Interviewer: The target is a ubiquitin Mut7-C domain-containing protein from Geobacteraceae, possibly just one domain of it: MIEVTVNLLATFRTDRFKEEQQHVPEGTTVGSMVSAFGICEKEVGMALVNGRHAPMAHPLSHGDVLHLAPWIAGG

The starting binder is an antibody Fv: VH: EVQLVESGGGLVQPGGSLRLSCAASGFTSDDSYDHWVRQAPGKGLEWVASINTNNGGTSYADSVKGRFTISADTSKNTAYLQMNSLRAEDTAVYYCARMEKGGRFYWGQGTLVTVSS VL: DIQMTQSPSSLSASVGDRVTITCRASQSIDIFLAWYQQKPGKAPKLLIYSATSLQSGVPSRFSGSRSGTDFTLTISSLQPEDFATYYCQQYFTLPLTFGQGTKVEIK

This is the structural model for those sequences.
Amino acid sequence: MIEVTVNLLATFRTDRFKEEQQHVPEGTTVGSMVSAFGICEKEVGMALVNGRHAPMAHPLSHGDVLHLAPWIAGG
Amino acid sequence: EVQLVESGGGLVQPGGSLRLSCAASGFTSDDSYDHWVRQAPGKGLEWVASINTNNGGTSYADSVKGRFTISADTSKNTAYLQMNSLRAEDTAVYYCARMEKGGRFYWGQGTLVTVSS
Amino acid sequence: DIQMTQSPSSLSASVGDRVTITCRASQSIDIFLAWYQQKPGKAPKLLIYSATSLQSGVPSRFSGSRSGTDFTLTISSLQPEDFATYYCQQYFTLPLTFGQGTKVEIK
Repeated sequence: MIEVTVNLLATFRTDRFKEEQQHVPEGTTVGSMVSAFGICEKEVGMALVNGRHAPMAHPLSHGDVLHLAPWIAGG
Repeated sequence: EVQLVESGGGLVQPGGSLRLSCAASGFTSDDSYDHWVRQAPGKGLEWVASINTNNGGTSYADSVKGRFTISADTSKNTAYLQMNSLRAEDTAVYYCARMEKGGRFYWGQGTLVTVSS
Repeated sequence: DIQMTQSPSSLSASVGDRVTITCRASQSIDIFLAWYQQKPGKAPKLLIYSATSLQSGVPSRFSGSRSGTDFTLTISSLQPEDFATYYCQQYFTLPLTFGQGTKVEIK
């Protein structure tokens, strides 16, 4: 199991959370996290791992910080 | 490798129309949020319009609402800006800028629009 | 709308100097801030995205930092090719808004 801190922005927070630590299996990807939260991948405008762009297939590592936002976060 | 190329700029009289194109190539994803940003001679950068190519949602600066229309043809990987009822204050270099996932912006070279009698 | 207040509007520095440019957002924009370099007759070139992330191919003398709604671009050792105007830009919400620019001139 690895620990990842997830920050959700804007409408992604609705009925979810702002920031949570997630305990997930090794090999978990950005895309599998997005799917687990019930977010459609096409709605994701920003997926940042430790402040850097990451594709949906990007594998997560222990201690990663993931930011997920719609294409325009504010609103 | 990735490239955005604007075209369609030129000299036009007030009240006239122009259609700008932004052709994209070399991008590996068809997901984007495309923007037009303009820069008047000697001035800073001003956002004009945006389109979310995934859902077709559009937004416009107040200064261009009702006169400009942004669109996209994803099969041609091209965004458009239809500019009607042009005014002298619309004179600028028009850049297309593509926002990819992760917030990285790619810019074209710009196309000059001059609105003058 | 989110206003980006950039300072200074211009500066002069010598090759090798450390240069610092600041932007303040009128409200929270989280990390969604970019820094651009623009030379005359050219399109803006992305230097920094997500407030602190260096774009590929950009020299490591460029760095970005964030403290709340205050953002800083630093050039650790100014080079002759760094003569340009620099802009910050928020992409947290529409309209996209830009700082008014900082013109960097070499003494």

Where does it sit?

Designer: On a site spanning L9, the strand residues G45, M46 and L48, the loop around H53, and the tail from P70 onward. Those are target residues; the binder's carry H: or L: for heavy or light chain, numbered sequentially along each. Every structure and outcome here is a computed estimate, plausible but unmeasured.

Interviewer: What does F to L at position L:92 do?

Designer: Computed binding goes down, so the starting design remains the parent, the best so far. L:F92 rests against A73 and G74 and forms backbone hydrogen bonds with both. With leucine, the binder cannot be placed reliably, which suggests the ring helps seat the tail.

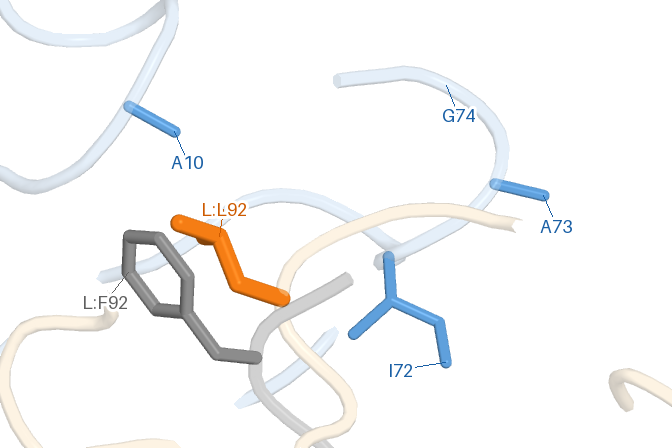
F to L at L:92 near A73 and G74, with the old side chain gray, the new one orange and target residues blue. Dashes in these pictures mark polar contacts in a single prediction; the text goes by what most predictions agree on, which may be fewer bonds.

Interviewer: And G to M at position H:102 with G to L at H:103?

Designer: That design ranks worse. H:G102 pairs its backbone with G45, while H:G103 grazes G45 and M46. Side chains may crowd this turn, but there is no dependable structure to confirm it.

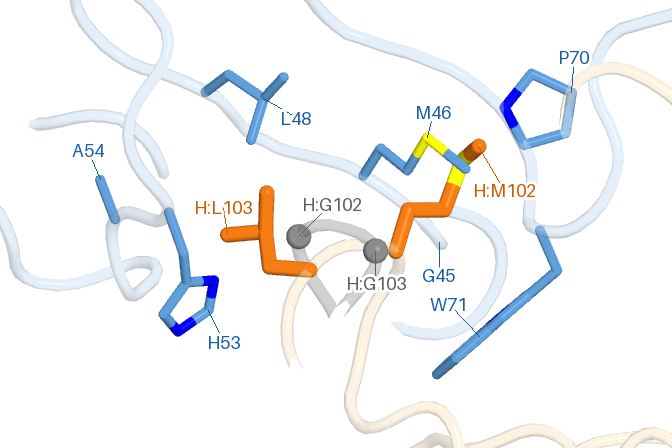
G to M at H:102 and G to L at H:103, overlaid on the parent's pose near G45, M46 and H53.

Interviewer: What about K to P at position H:101 with L to F at L:94?

Designer: Predicted affinity increases, and both are kept. Proline gives up lysine's hydrogen bonds to the E41 and V44 backbones and lies against H53 and W71, perhaps stiffening the loop. L:F94 retains the contact with I72. Elsewhere, H:R104 gains a hydrogen bond to H53, and L:D30 a salt bridge to R13. Neither substitution can be credited alone.

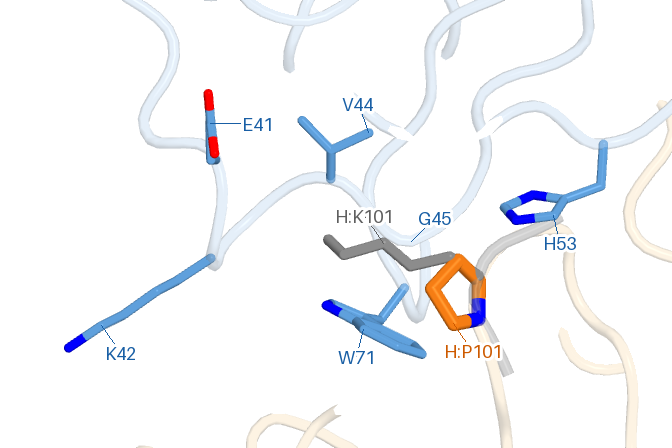
K to P at H:101, with E41, V44, H53 and W71.

Interviewer: How does F to Y at position L:92 fare?

Designer: It is favored by the calculation and joins the parent. Tyrosine keeps the aromatic ring, the packing against A73 and the backbone bonds to A73 and G74. These unchanged contacts don't explain the gain.

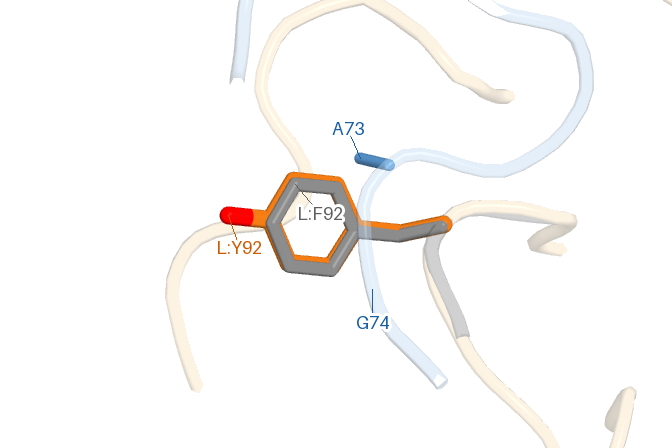
F to Y at L:92, beside A73 and G74.

Interviewer: R to E at position H:104?

Designer: Computed binding goes down sharply. Arginine lies against H53 and hydrogen-bonds to it, whereas glutamate yields no trustworthy placement. A shorter, oppositely charged side chain probably cannot cover the histidine in the same way.

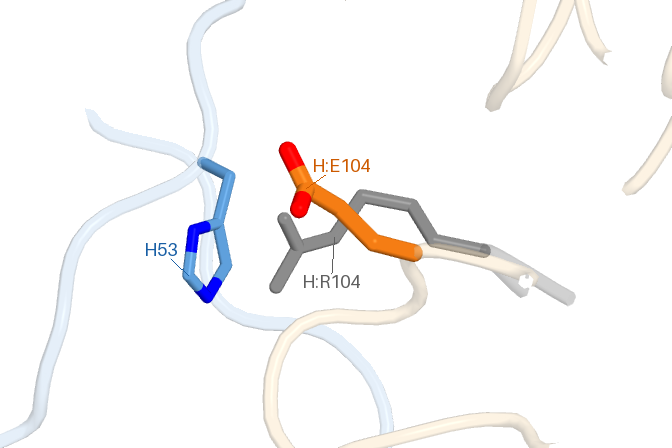
R to E at H:104, beside H53.

Interviewer: Take D to S at position H:30 with I to L at L:31.

Designer: This ranks better and becomes the parent. Neither residue at H:30 holds a steady target contact, and L:L31 touches L9 and M46 as isoleucine does. Neighboring L:F32 now reaches I72, so a subtly better hydrophobic fit is possible.

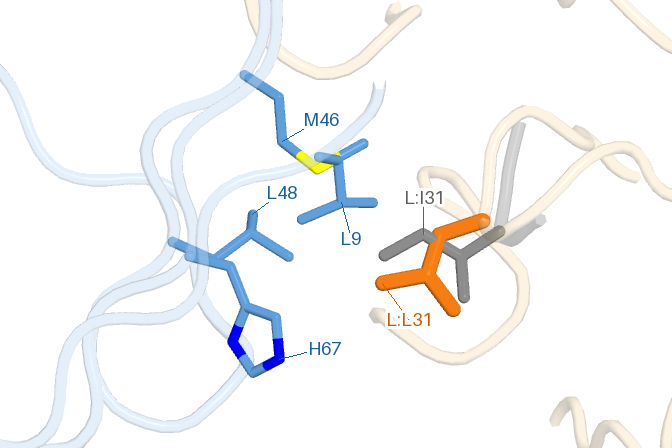
I to L at L:31, with L9, M46 and L48.

Interviewer: What happens with P to L at position H:101 and Y to F at L:91?

Designer: The pair is predicted to be tolerated, ranking about level, and the parent stays. Leucine keeps proline's contacts with H53 and W71 and adds G45. L:F91 meets M46, where tyrosine only skims the tail. Extra hydrophobic contact brings no evident advantage here.

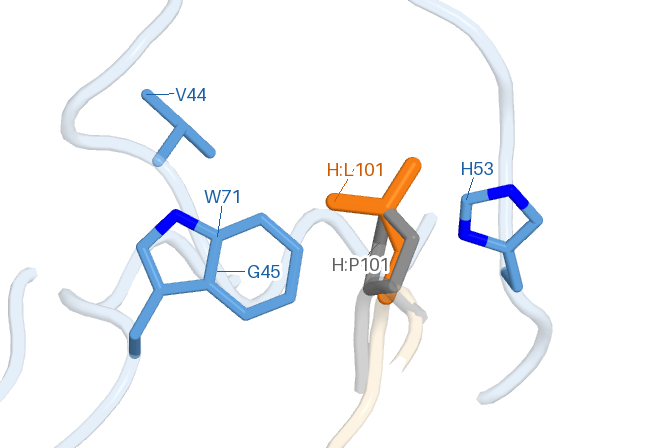
P to L at H:101, with G45, H53 and W71.

Interviewer: And M to Q at position H:99 with L to F at L:33?

Designer: Computed binding goes up, and both carry forward. Methionine touches W71 and I72; glutamine stays against W71 and hydrogen-bonds to its backbone. H:N54 reaches K42 as H:D31 loses its salt bridge there. The new hydrogen bond may help, though L:F33, without a steady target contact, could act indirectly.

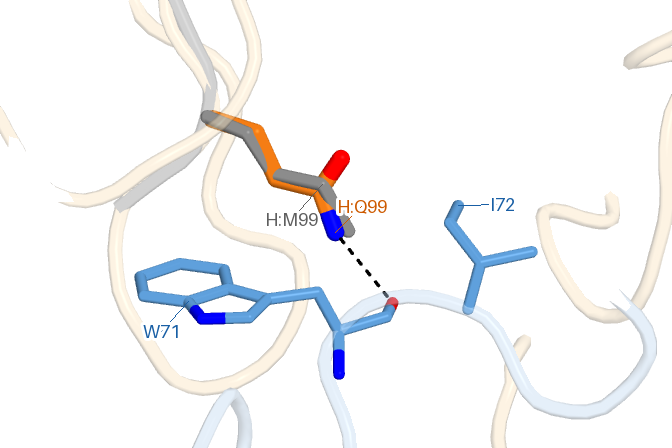
M to Q at H:99, beside W71 and I72.

Interviewer: Y to S at position L:49, together with S to N at L:50?

Designer: Predicted affinity decreases steeply. The framework residue L:Y49 leans on H53 and bonds to its backbone, and serine does neither. H:P101 also loses H53. Since L:N50 still touches M46 and L48, uncovering H53 seems the likelier cause.

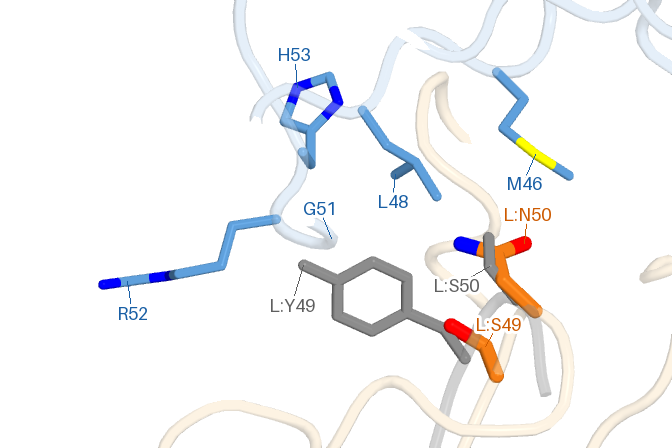
Y to S at L:49 and S to N at L:50, with M46, L48 and H53.

Interviewer: What of S to G at position L:50 with L to D at L:96?

Designer: It ranks far worse. Glycine gives up most of serine's contact with M46 and L48. L:D96 forms a salt bridge with R52, where leucine merely brushes I72, and the binder shifts, losing heavy-chain contacts with K42 and W71. The new charge pair may come at the expense of overall fit.

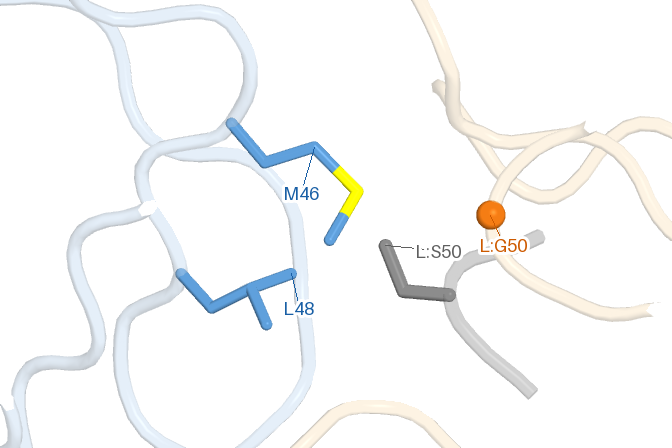
S to G at L:50, beside M46 and L48.

Interviewer: Consider Y to V at position H:33 with Y to D at L:49.

Designer: The calculation strongly disfavors it. Valine keeps W71 but loses I72. Aspartate still touches and hydrogen-bonds to H53, though H:P101 loses that residue. Smaller side chains probably cannot replace the broad rings, but their separate costs are unknown.

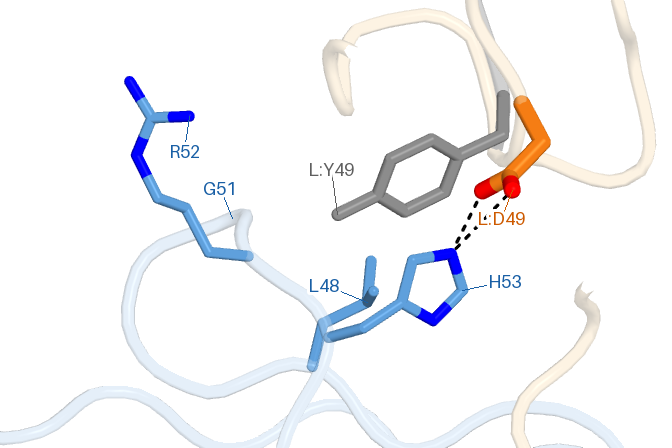
Y to D at L:49, with G51, R52 and H53.

Interviewer: How about G to T at position H:103 with F to W at L:32?

Designer: Predicted affinity decreases. Threonine gains a backbone bond to G45, which glycine only grazes. Tryptophan keeps phenylalanine's contacts, adds M46 and bonds to the P70 and W71 backbones. H:P101 loses H53, so the added bulk may displace the heavy-chain loop.

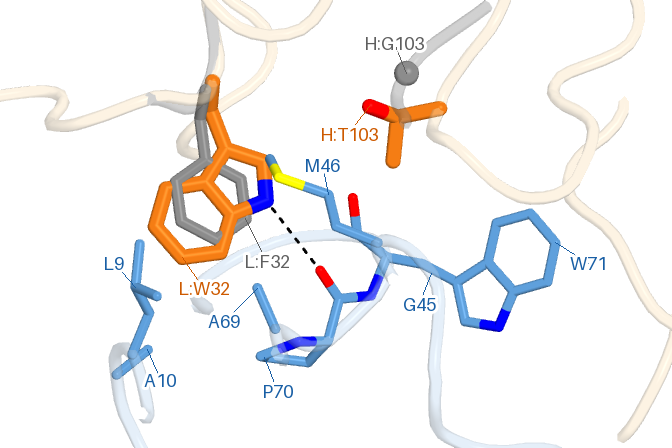
G to T at H:103 and F to W at L:32, with G45, M46, P70 and W71.

Interviewer: And G to Y at position H:102 alone?

Designer: It is predicted to be very damaging. The backbone bond to G45 survives, and tyrosine spreads over M46, A47, L48 and H53. However, H:P101 and H:R104 both lose H53, suggesting the ring displaces more valuable partners.

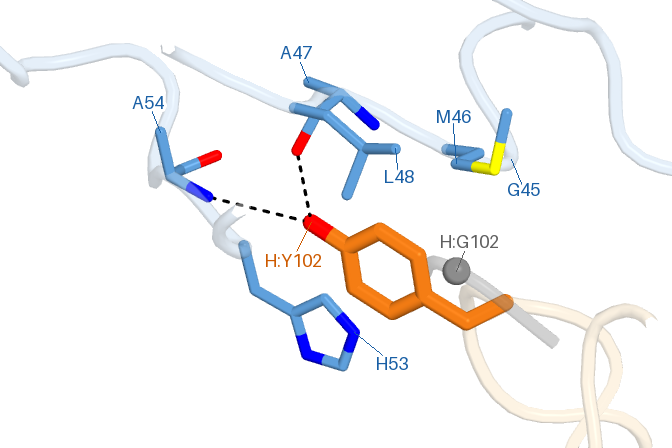
G to Y at H:102, with G45, M46, L48 and H53.

Interviewer: L to H at position L:54, plus L to E at L:96?

Designer: Computed binding goes far down. A faint contact between L:54 and R52 disappears, L:96 still just brushes I72, and H:N54 loses K42. That explains little, though placing a charge near hydrophobic I72 could be costly.

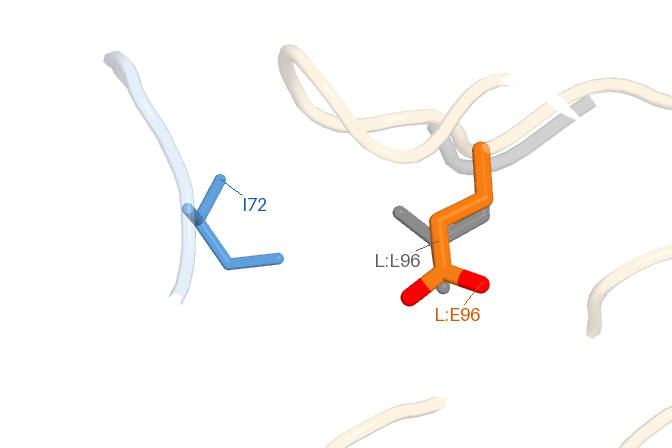
L to E at L:96, beside I72.

Interviewer: What comes of S to T at position L:53 with Y to E at L:92?

Designer: The design ranks much worse. Both positions keep their hydrogen bonds, L:53 to G51 and L:92 to A73 and G74, but L:Y49 loses its bond to H53 and L:S50 leaves M46. As with leucine at L:92, the missing ring may matter, though threonine could share the blame.

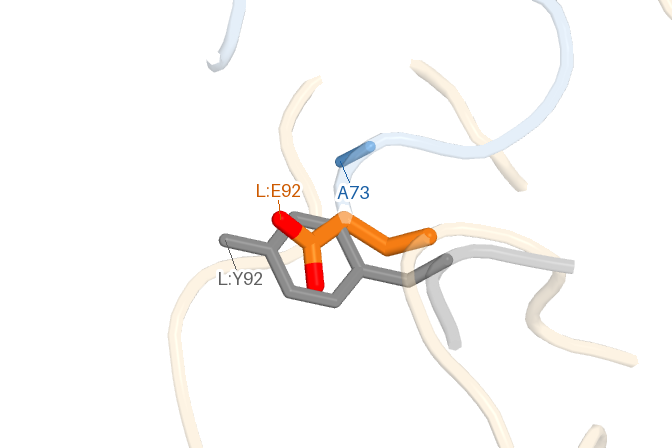
Y to E at L:92, beside A73.

Interviewer: P to R at position H:101 with G to L at H:102?

Designer: Predicted affinity decreases greatly. Arginine bonds to the E41 and V44 backbones but lacks proline's contact with H53. Leucine keeps the G45 bond and meets M46 and H53, while H:R104 loses H53. This resembles the apparent crowding by tyrosine at H:102.

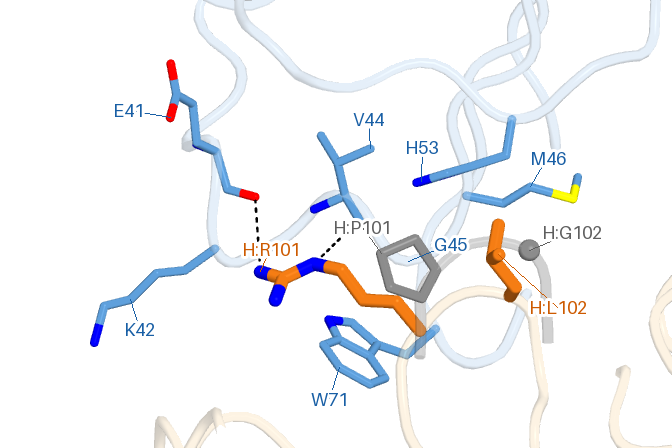
P to R at H:101 and G to L at H:102, with E41, V44, M46 and H53.

Interviewer: And S to F at position H:32 with P to Y at H:101?

Designer: That pair is heavily disfavored by the calculation. Phenylalanine makes less contact with W71 than serine does. Tyrosine keeps H53 and W71 and extends to residues including V44 and M56, while packing around K42 is lost despite a restored salt bridge. The rings may be too bulky here.

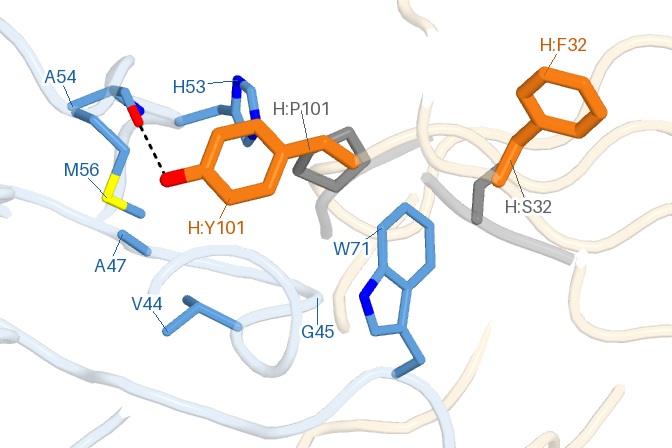
S to F at H:32 and P to Y at H:101, with V44, H53, M56 and W71.

Interviewer: What does F to V at position L:32 do?

Designer: Computed binding goes down a long way. Phenylalanine bridges L9 and A10 to A69, P70, I72 and A73, whereas valine scarcely reaches L9. L:L31 also loses L9 and M46. Being hydrophobic is apparently insufficient without the size to span this patch.

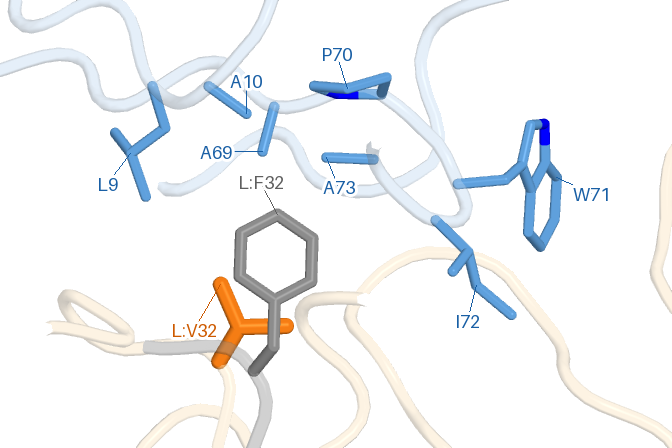
F to V at L:32, with L9, A10, P70 and I72.

Interviewer: Which design ranks best overall?

Designer: The one carrying H:S30, H:Q99, H:P101, L:L31, L:F33, L:Y92 and L:F94. It ranks far better than the start, with a confidently predicted interface: VH: EVQLVESGGGLVQPGGSLRLSCAASGFTSSDSYDHWVRQAPGKGLEWVASINTNNGGTSYADSVKGRFTISADTSKNTAYLQMNSLRAEDTAVYYCARQEPGGRFYWGQGTLVTVSS VL: DIQMTQSPSSLSASVGDRVTITCRASQSIDLFFAWYQQKPGKAPKLLIYSATSLQSGVPSRFSGSRSGTDFTLTISSLQPEDFATYYCQQYYTFPLTFGQGTKVEIK

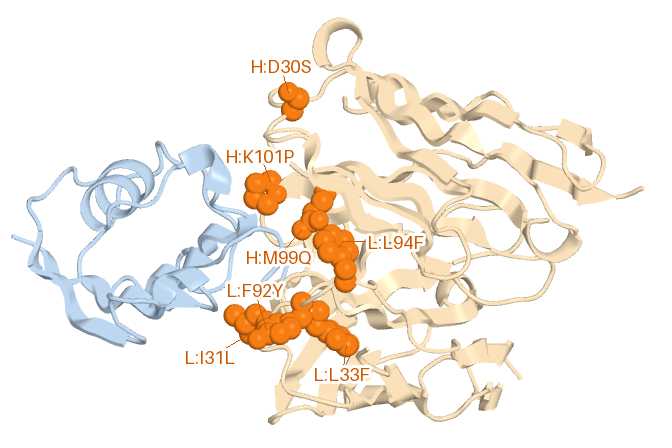
The whole final complex, target pale blue and binder pale orange, with substituted side chains as orange spheres.

Interviewer: So what does this target want from a binder?

Designer: The predictions favor aromatic cover along its tail: phenylalanine at L:32, and tyrosine at L:92 with its backbone paired to A73 and G74. On evidence from paired substitutions, they also favor H:Y33 and L:F94 against I72, glutamine at H:99 for the W71 backbone, and leucine at L:31 against L9 and M46.

Around H53, they favor arginine at H:104, tyrosine at L:49 and a modest nonpolar residue such as proline at H:101, with glycines at H:102 and H:103 beside G45.

They argue against shrinking the interface rings, enlarging those glycines, or putting an acid at H:104, and less certainly at L:49, L:92 or L:96. Added contacts tend to be disfavored when they cost H53 its existing partners.